# Side-chain replacements in a minibinder for Death-on-curing protein

An arginine flanked by two phenylalanines marks the binding site on the target, the Death-on-curing protein from Hyphomicrobiales. A 72-residue minibinder lays its first helix across this largely helical surface, with further contacts from its second and third helices. All structures and binding outcomes here come from a computational model, and none is measured experimentally.

Target sequence: MSEPVWINVPLATDIHSEQLALFGGPAGLRDRALLESALARAPNKYVYGETDLAALAAAYAFGLARNHPFIDGNKRAAFGCMIVFLGLNDIDFDVEPAMAAAAILALAAGEVDEDGLTRWIRDNWPKGAAS

Starting binder sequence: QRRPPLSEETFEMYLIIIIRHAALAARGGGDFRALRELRRRLERVIEDNPGYPETNERALRLLEQLEALAAQ

Predicted complex (target, then binder):
């Protein structure tokens, strides 16, 4: 299995800015170090042996939702980065939107942890997807 | 029995899913079949959720921009 395509700071910022253009809300980065830390979670897990794309996607969503690097729109950025990461790695994660809303709200409220989010992603894995 | 209306969070997730997949489909010279499917999907969401007219308009404009980029 080849190394996954990672999300970097410019891409995460573009994802966030696009969602602000769509939904509104104040722009800006509250703390760049928190953004870098959130985005480092998935590649760090991979270096230490994690190859499950669902776990790596969950690391992006968890890192962004818990670190709150942006002024606004951190929940949307968490979900957006998760979807983009999976899509860049050939996983078309097309989940029922009501379920996605519930999962992201639960994550933001601390009601689901990173492992729980990983299980949720796997439970909603697209049929026939290899990875 | 009447269905409850979509929550704003559910509506937002609909748009996020559509726009993110459209952005991915626009890469690498454009997957125009996928973009056409995503446009149909967006049009249905807009028809079913008329209570968000400004957001719906912004979503259509963004999809049009992605379609134009894929065509270059």
């Amino acid at each position: 299995m080849s190394e996954p395509v990672w999300i970097n700071v410019p891409l995460a910022t573009d994802i966030h800015s696009e969602q602000l253009a769509l939904f509104g809300g104040p722009a800006g980065l509250r703390d760049r170090a928190l953004l870098e830390s959130a985005l480092a979670r998935a590649p760090n897990k991979y270096v230490y042996g994690e190859t499950d794309l669902a776990a790596l996607a969950a690391a992006y969503a968890f890192g962004l939702a818990r670190n709150h690097p942006f002024i606004d729109g951190n929940k949307r950025a968490a979900f957006g980065c998760m979807i983009v990461f999976l899509g860049l790695n050939d996983i078309d994660f097309d989940v029922e939107p009501a379920m996605a809303a519930a999962a992201i709200l639960a994550l933001a409220a601390g009601e689901v942890d990173e492992d729980g989010l990983t299980r949720w992603i796997r439970d909603n894995w697209p049929k026939g997807a290899a990875s | 029995q009447r269905r409850p209306p979509l929550s704003e969070e559910t509506f937002e997730m609909y748009l996020i899913i559509i726009i993110r997949h459209a952005a991915l489909a626009a890469r690498g010279g454009g997957d125009f079949r996928a973009l056409r499917e995503l446009r149909r999907r967006l049009e249905r969401v807009i028809e079913d959720n008329p209570g968000y007219p400004e957001t719906n308009e912004r979503a259509l404009r963004l999809l049009e921009q992605l379609e134009a980029l894929a065509a270059q």

Each variant is compared with the working design, meaning the best design up to that point.

## The early turns of the first helix

The first variant changes binder Glu12 to Gln and Arg33 to Ser, and predicted binding falls relative to the starting design. Glu12, in the first helix, rests against target Phe23 and forms a salt bridge with target Arg76, whereas Arg33, in the second, has no consistent contact. The model cannot place the variant reliably, so its contacts are unknown. Loss of the charge pair is a plausible cause, although the replacements are not separated. The starting design remains the working design.

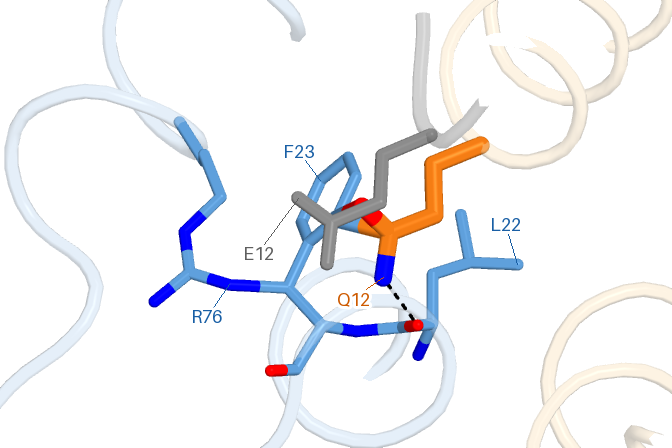
Binder Glu12 to Gln beside target Leu22, Phe23 and Arg76, with the old side chain gray, the new one orange and target residues blue. Each close-up shows one of several predicted models, with close polar atoms joined by dashes; only those that persist from model to model count as bonds in the text.

For binder Thr10 to Ala with Tyr14 to Asp, the prediction is much better binding. Before and after, position 10 lies against target Pro97 and Ala98, and position 14 against Pro97. Binder Leu6 gains contact with that proline while Ile17 loses it, and binder His21 loses a hydrogen bond to target Asp92. Smaller side chains may let the helix settle more comfortably, but the contacts do not explain so large a gain. Both replacements are carried forward.

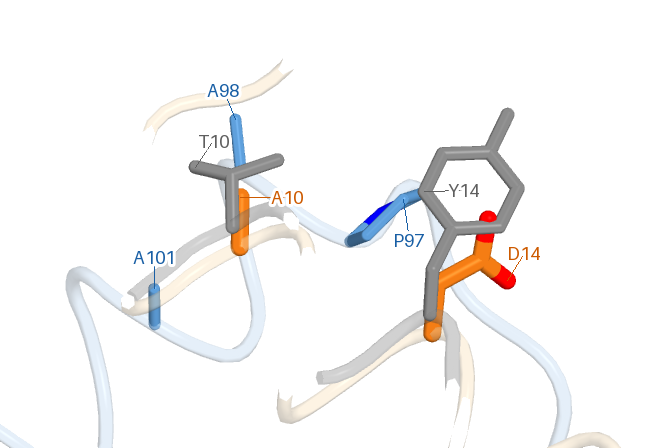
Binder Thr10 to Ala and Tyr14 to Asp, with target Pro97, Ala98 and Ala101.

## The middle of the interface

Applied to the working design, binder Ile16 to Asn with Leu24 to His is predicted to disfavor binding strongly. Ile16 fits among target Gln19, Phe23, Arg76 and Phe79, while asparagine offers only a hydrogen bond to the Arg76 backbone. Farther along the helix, His24 just grazes target Gly87, where leucine sits snugly. A polar group probably compensates poorly for the lost hydrophobic packing. Neither replacement is kept.

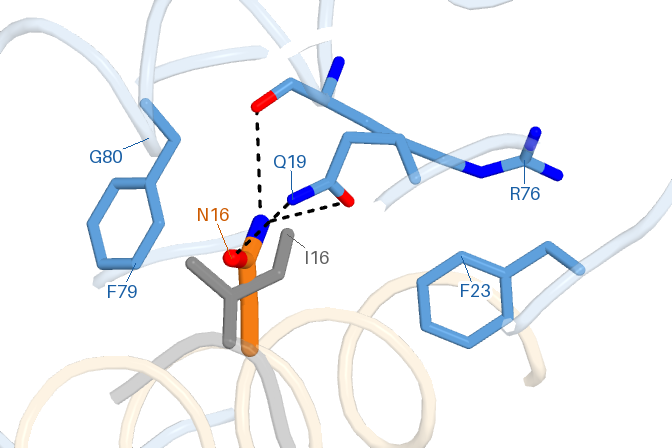
Binder Ile16 to Asn among target Gln19, Phe23, Arg76, Phe79 and Gly80.

With binder Ile17 to Tyr and Arg58 to Lys, the modelled interaction gains greatly in strength. Ile17 contacts target Phe79, whereas tyrosine reaches target Ile83 and Asp94 and hydrogen-bonds to Asp92. A ring with a polar tip seems suited to this border between a nonpolar helix face and an acidic loop. In the binder's third helix, Lys58 still leans on target Leu22 but lacks arginine's hydrogen bond to its backbone. Binder Ile19 also gains contact with target Glu18. The replacements share the credit, and both enter the working design.

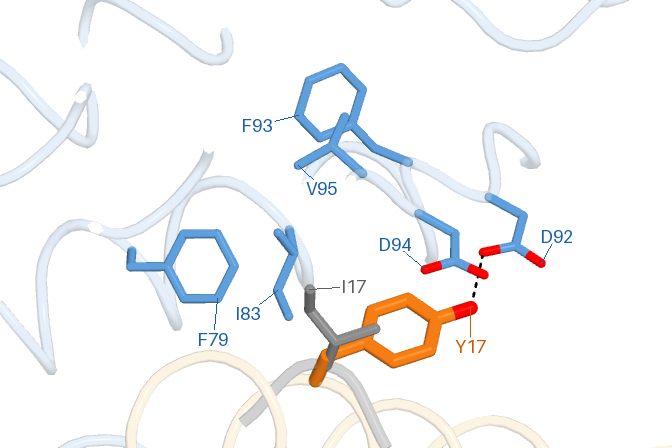
Binder Ile17 to Tyr, with target Phe79, Ile83 and the stretch from Asp92 to Val95.

## Along the face of the first helix

The variant with binder Asp14 to Pro and Leu24 to Met is expected to bind much worse. In the working design, Asp14 meets target Pro97, and Leu24 covers target Gly87 and Leu88. No dependable arrangement emerges for the new complex. Proline lacks a backbone amide hydrogen and may distort the main binding helix, though the methionine could also contribute. Both are discarded.

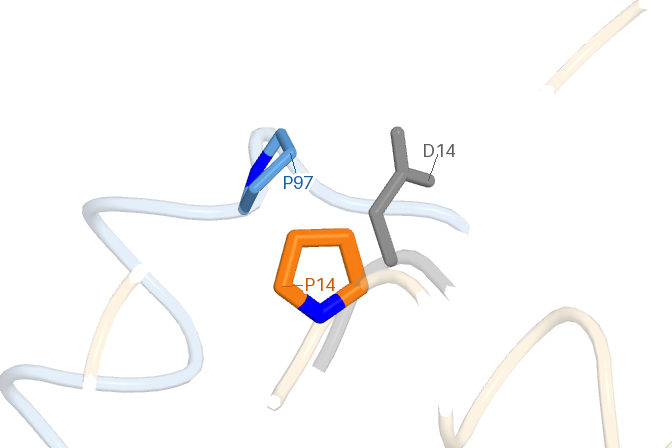
Binder Asp14 to Pro next to target Pro97.

After binder Glu12 to Arg and Leu24 to Val, computed binding drops sharply. Arg12 still lies against target Phe23 and Arg76, but two nearby positive charges take the place of the salt bridge. The shorter Val24 has no lasting contact with the target. Repulsion and lost packing probably both count, and a new salt bridge from binder Glu9 to target Lys75 does not rescue the variant. The working design stands.

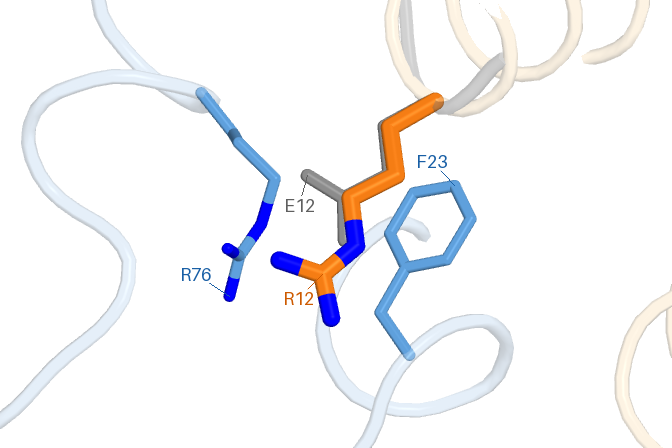
Binder Glu12 to Arg, with target Phe23 and Arg76.

For binder Ala10 to Met with Glu12 to Tyr, the prediction is much worse binding. Met10 meets target Pro97 and Ala98, as alanine does, so its bulk adds no partner. Tyr12 stays against target Phe23 and Arg76 but cannot form the salt bridge. Like glutamine and arginine, it removes the negative charge, which suggests that this position needs an acid, although each variant carries a second change. Neither replacement is retained.

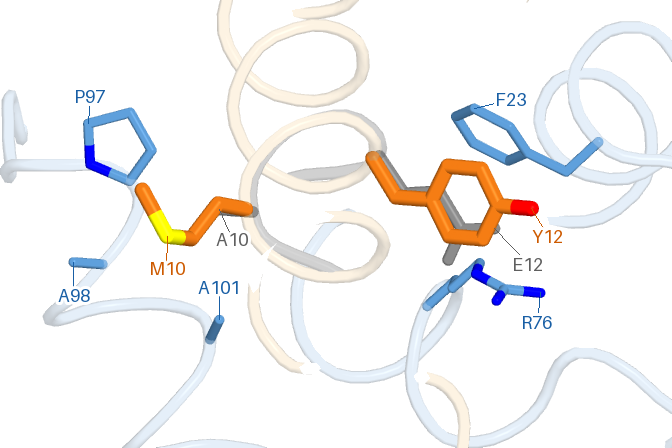
Binder Ala10 to Met and Glu12 to Tyr, with target Phe23, Arg76, Pro97, Ala98 and Ala101.

## The third helix and the rim

Introducing binder Arg27 to Met and Thr55 to Lys disfavors binding in the model. Arg27, in a loop, only brushes target Leu88, and methionine finds no regular partner. Thr55, in the third helix, touches target Phe23 and hydrogen-bonds to the backbone of target Leu22. Lysine keeps the former contact alone, so the missing bond may account for the decline. The variant is set aside.

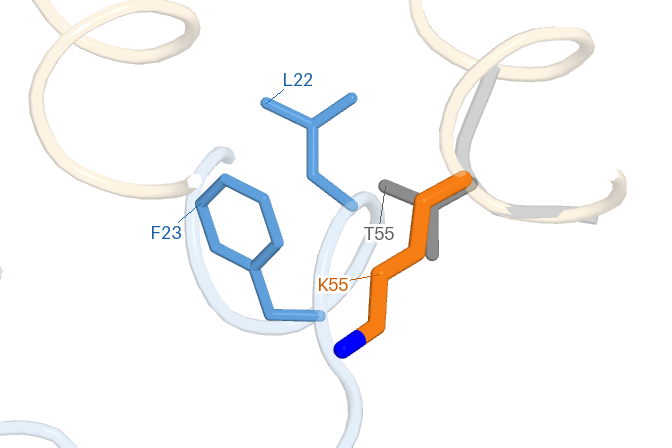
Binder Thr55 to Lys beside target Leu22 and Phe23.

With binder His21 to Leu and Leu62 to Glu, the interaction keeps roughly its predicted strength. His21 rests on target Asp92, while leucine only skims Asp92 and Ile83. In the third helix, Glu62 gives up leucine's contact with target Leu22 and sits near the like charge of target Glu18. Both changes look unfavorable, so the contacts do not explain the tolerance. The working design is unchanged.

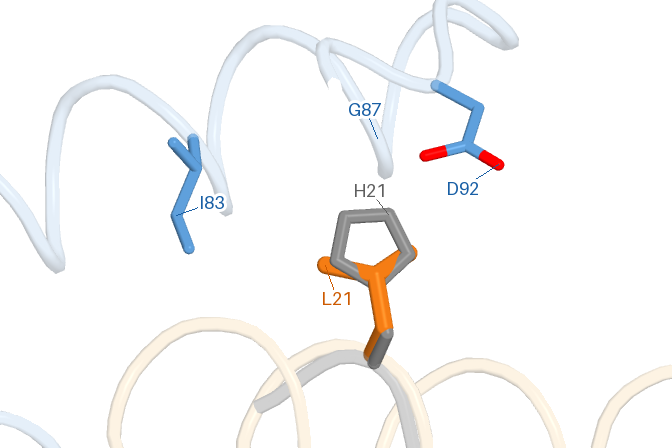
Binder His21 to Leu, with target Ile83, Gly87 and Asp92.

## Around target Glu18 and Pro97

The variant with binder Leu6 to Phe and Ile19 to Met is predicted to bind much worse. Leu6, in the loop before the first helix, makes only glancing contact with target Pro97, and Ile19 lies against target Glu18. The model gives no trustworthy placement for this variant, leaving the loss unexplained. Neither replacement goes forward.

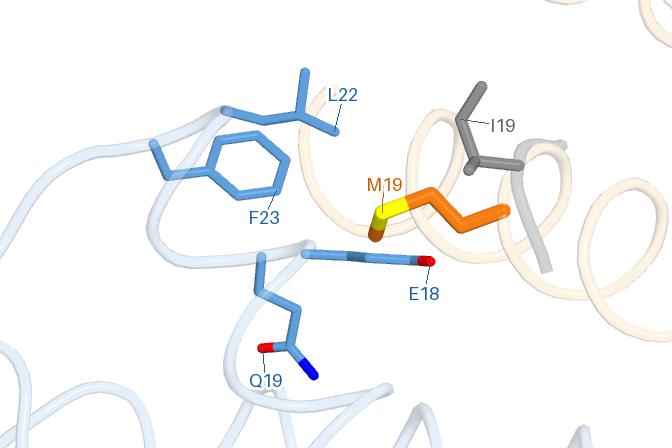
Binder Ile19 to Met near target Glu18, Gln19, Leu22 and Phe23.

After binder Leu6 to Gly and Ala10 to Thr, modelled binding moves steeply downward. Gly6 loses the faint contact with target Pro97, while Thr10 keeps alanine's partners, target Pro97 and Ala98. The contacts change little, but the result agrees with the earlier variants at position 10, where the design carrying alanine always fares better. Its small size and preference for helices may matter, as may added flexibility from glycine. Leu6 and Ala10 stay.

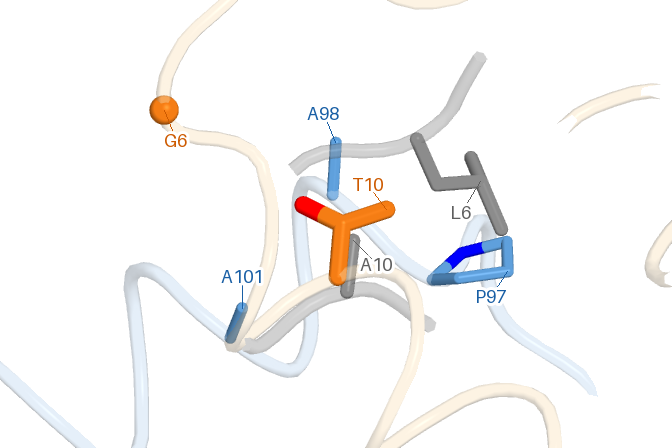
Binder Ala10 to Thr and Leu6 to Gly, with target Pro97, Ala98 and Ala101.

Applied together, binder Ile19 to Met and Arg41 to Lys are computed to disfavor binding heavily. Met19 only grazes target Glu18 and Leu22, in place of isoleucine's firmer contact with Glu18. Lys41, in the second helix, preserves the salt bridge to target Asp94. Binder Thr55 and Leu62 lose their respective hydrogen bond and packing with target Leu22. Met19 appears in two poor variants, suggesting that branched isoleucine helps seat this side of the interface, though the replacement is not isolated. The working design is retained.

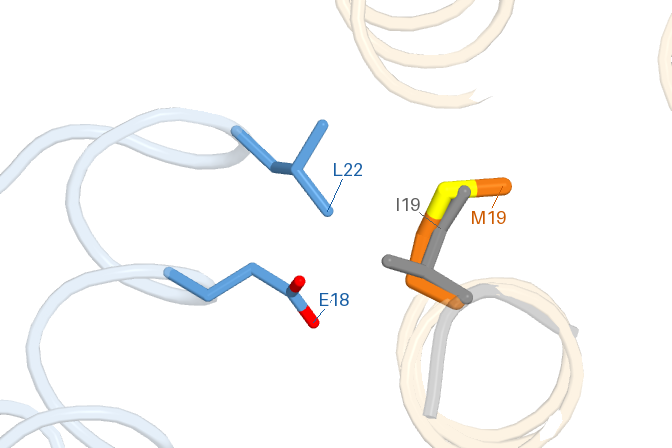
Binder Ile19 to Met, with target Glu18 and Leu22.

With binder Arg20 to Ile and Lys58 to Arg, the modelled interaction holds about the same strength. Arg20 lies along target Ile15, Glu18 and Val84 and forms a salt bridge with Glu18. Isoleucine instead meets target Gly80, Ile83 and Val84, so nonpolar packing may substitute for the charge pair. Arg58 recovers its hydrogen bond to the target Leu22 backbone, as binder Thr55 loses its own. The result hints that Tyr17 matters more than Lys58 in their earlier joint gain, though opposing effects could cancel here. The variant is not adopted.

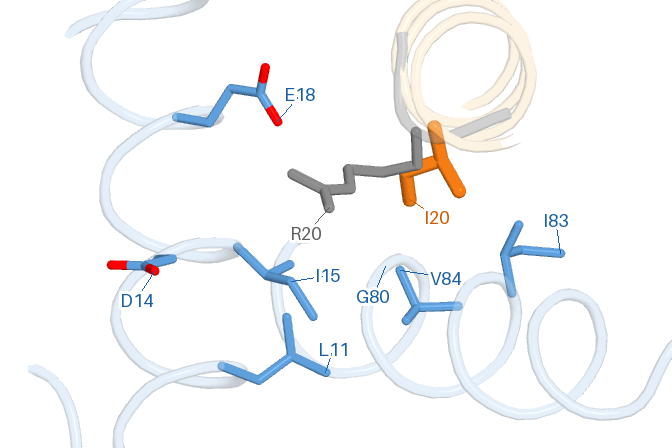
Binder Arg20 to Ile among target residues including Ile15, Glu18, Gly80, Ile83 and Val84.

## The aromatic patch and the acidic loop

The variant with binder Ile16 to Leu and Tyr17 to Met is expected to bind far more weakly. Leu16 keeps target Arg76 and Phe79 but loses Gln19 and Phe23. Met17 lies against target Phe79, Val95 and Pro97, giving up tyrosine's contacts with Ile83 and Asp94 and its hydrogen bond to Asp92. Both new side chains are hydrophobic, which suggests that shape or polar bonding also counts. Neither is kept.

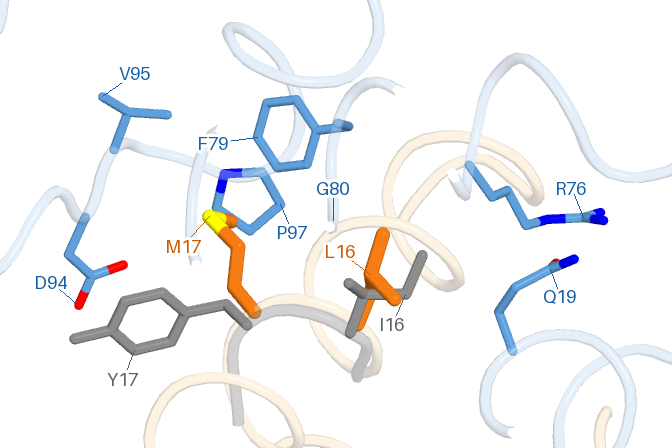
Binder Ile16 to Leu and Tyr17 to Met, with target residues including Gln19, Arg76, Phe79, Asp94, Val95 and Pro97.

After binder Ile16 to Leu and Tyr17 to Phe, predicted binding falls far below that of the working design. Leu16 now retains only target Phe23 and Arg76. Phe17 nestles among target Phe79, Ile83, Phe93, Asp94 and Val95, but has no hydroxyl to offer Asp92. Its broad packing apparently cannot offset the missing bond, the poorer fit of leucine, or both. Ile16 and Tyr17 remain.

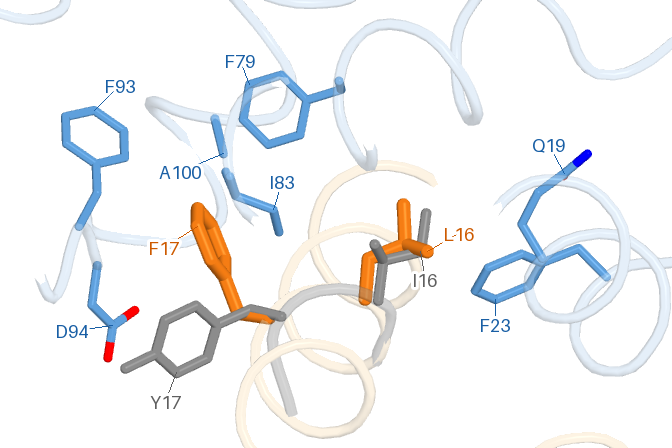
Binder Tyr17 to Phe and Ile16 to Leu, with target residues including Phe23, Phe79, Ile83, Phe93 and Asp94.

For binder His21 to Lys with Arg27 to Ser, the prediction is essentially unchanged binding. Lys21 keeps the contact with target Asp92 and adds a salt bridge to it, while Ser27 loses arginine's marginal contact with target Leu88. Together with the earlier leucine variant, this suggests that position 21 accepts varied chemistry. The working design stays as it is.

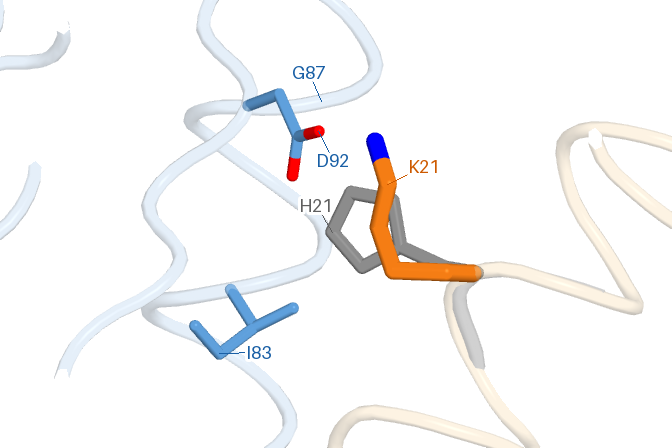
Binder His21 to Lys near target Ile83, Gly87 and Asp92.

## The whole interface

The best design overall carries Thr10 to Ala, Tyr14 to Asp, Ile17 to Tyr and Arg58 to Lys. It is predicted to bind far better than the start, and its interface is modelled with confidence.

Final binder sequence: QRRPPLSEEAFEMDLIYIIRHAALAARGGGDFRALRELRRRLERVIEDNPGYPETNEKALRLLEQLEALAAQ

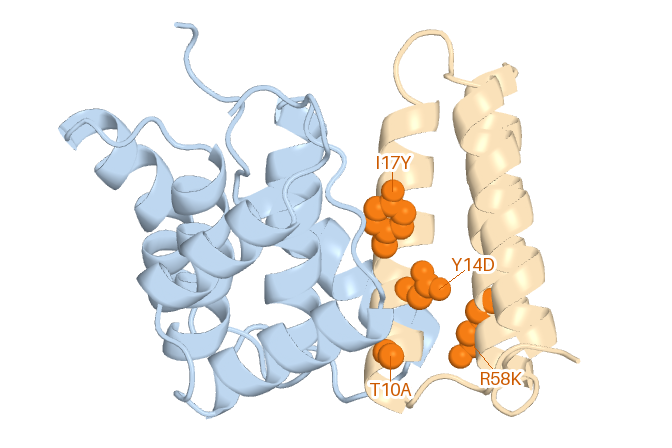
The final complex, with the target pale blue, the binder pale orange and the side chains that differ from the start as orange spheres.

Because the replacements come in pairs, preferences at single positions are inferences. The predictions favor a first helix anchored by an acid at binder position 12 facing target Arg76, isoleucine at 16 between target Phe23 and Phe79, and tyrosine at 17 reaching target Asp92. Near target Pro97, they favor the compact pair Ala10 and Asp14. Binder Ile19 and Leu24 appear to supply useful packing, and Thr55 a hydrogen bond to the target backbone. Binder Met13 also sits centrally, against target Phe79, but is never varied.

Binder positions 20, 21, 58 and 62 appear more tolerant, and an added salt bridge at 21 brings no evident gain. The predictions disfavor variants that remove or reverse the charge at 12, enlarge residue 10, put proline in the first helix, or exchange the isoleucines at 16 and 19 even for similarly hydrophobic residues.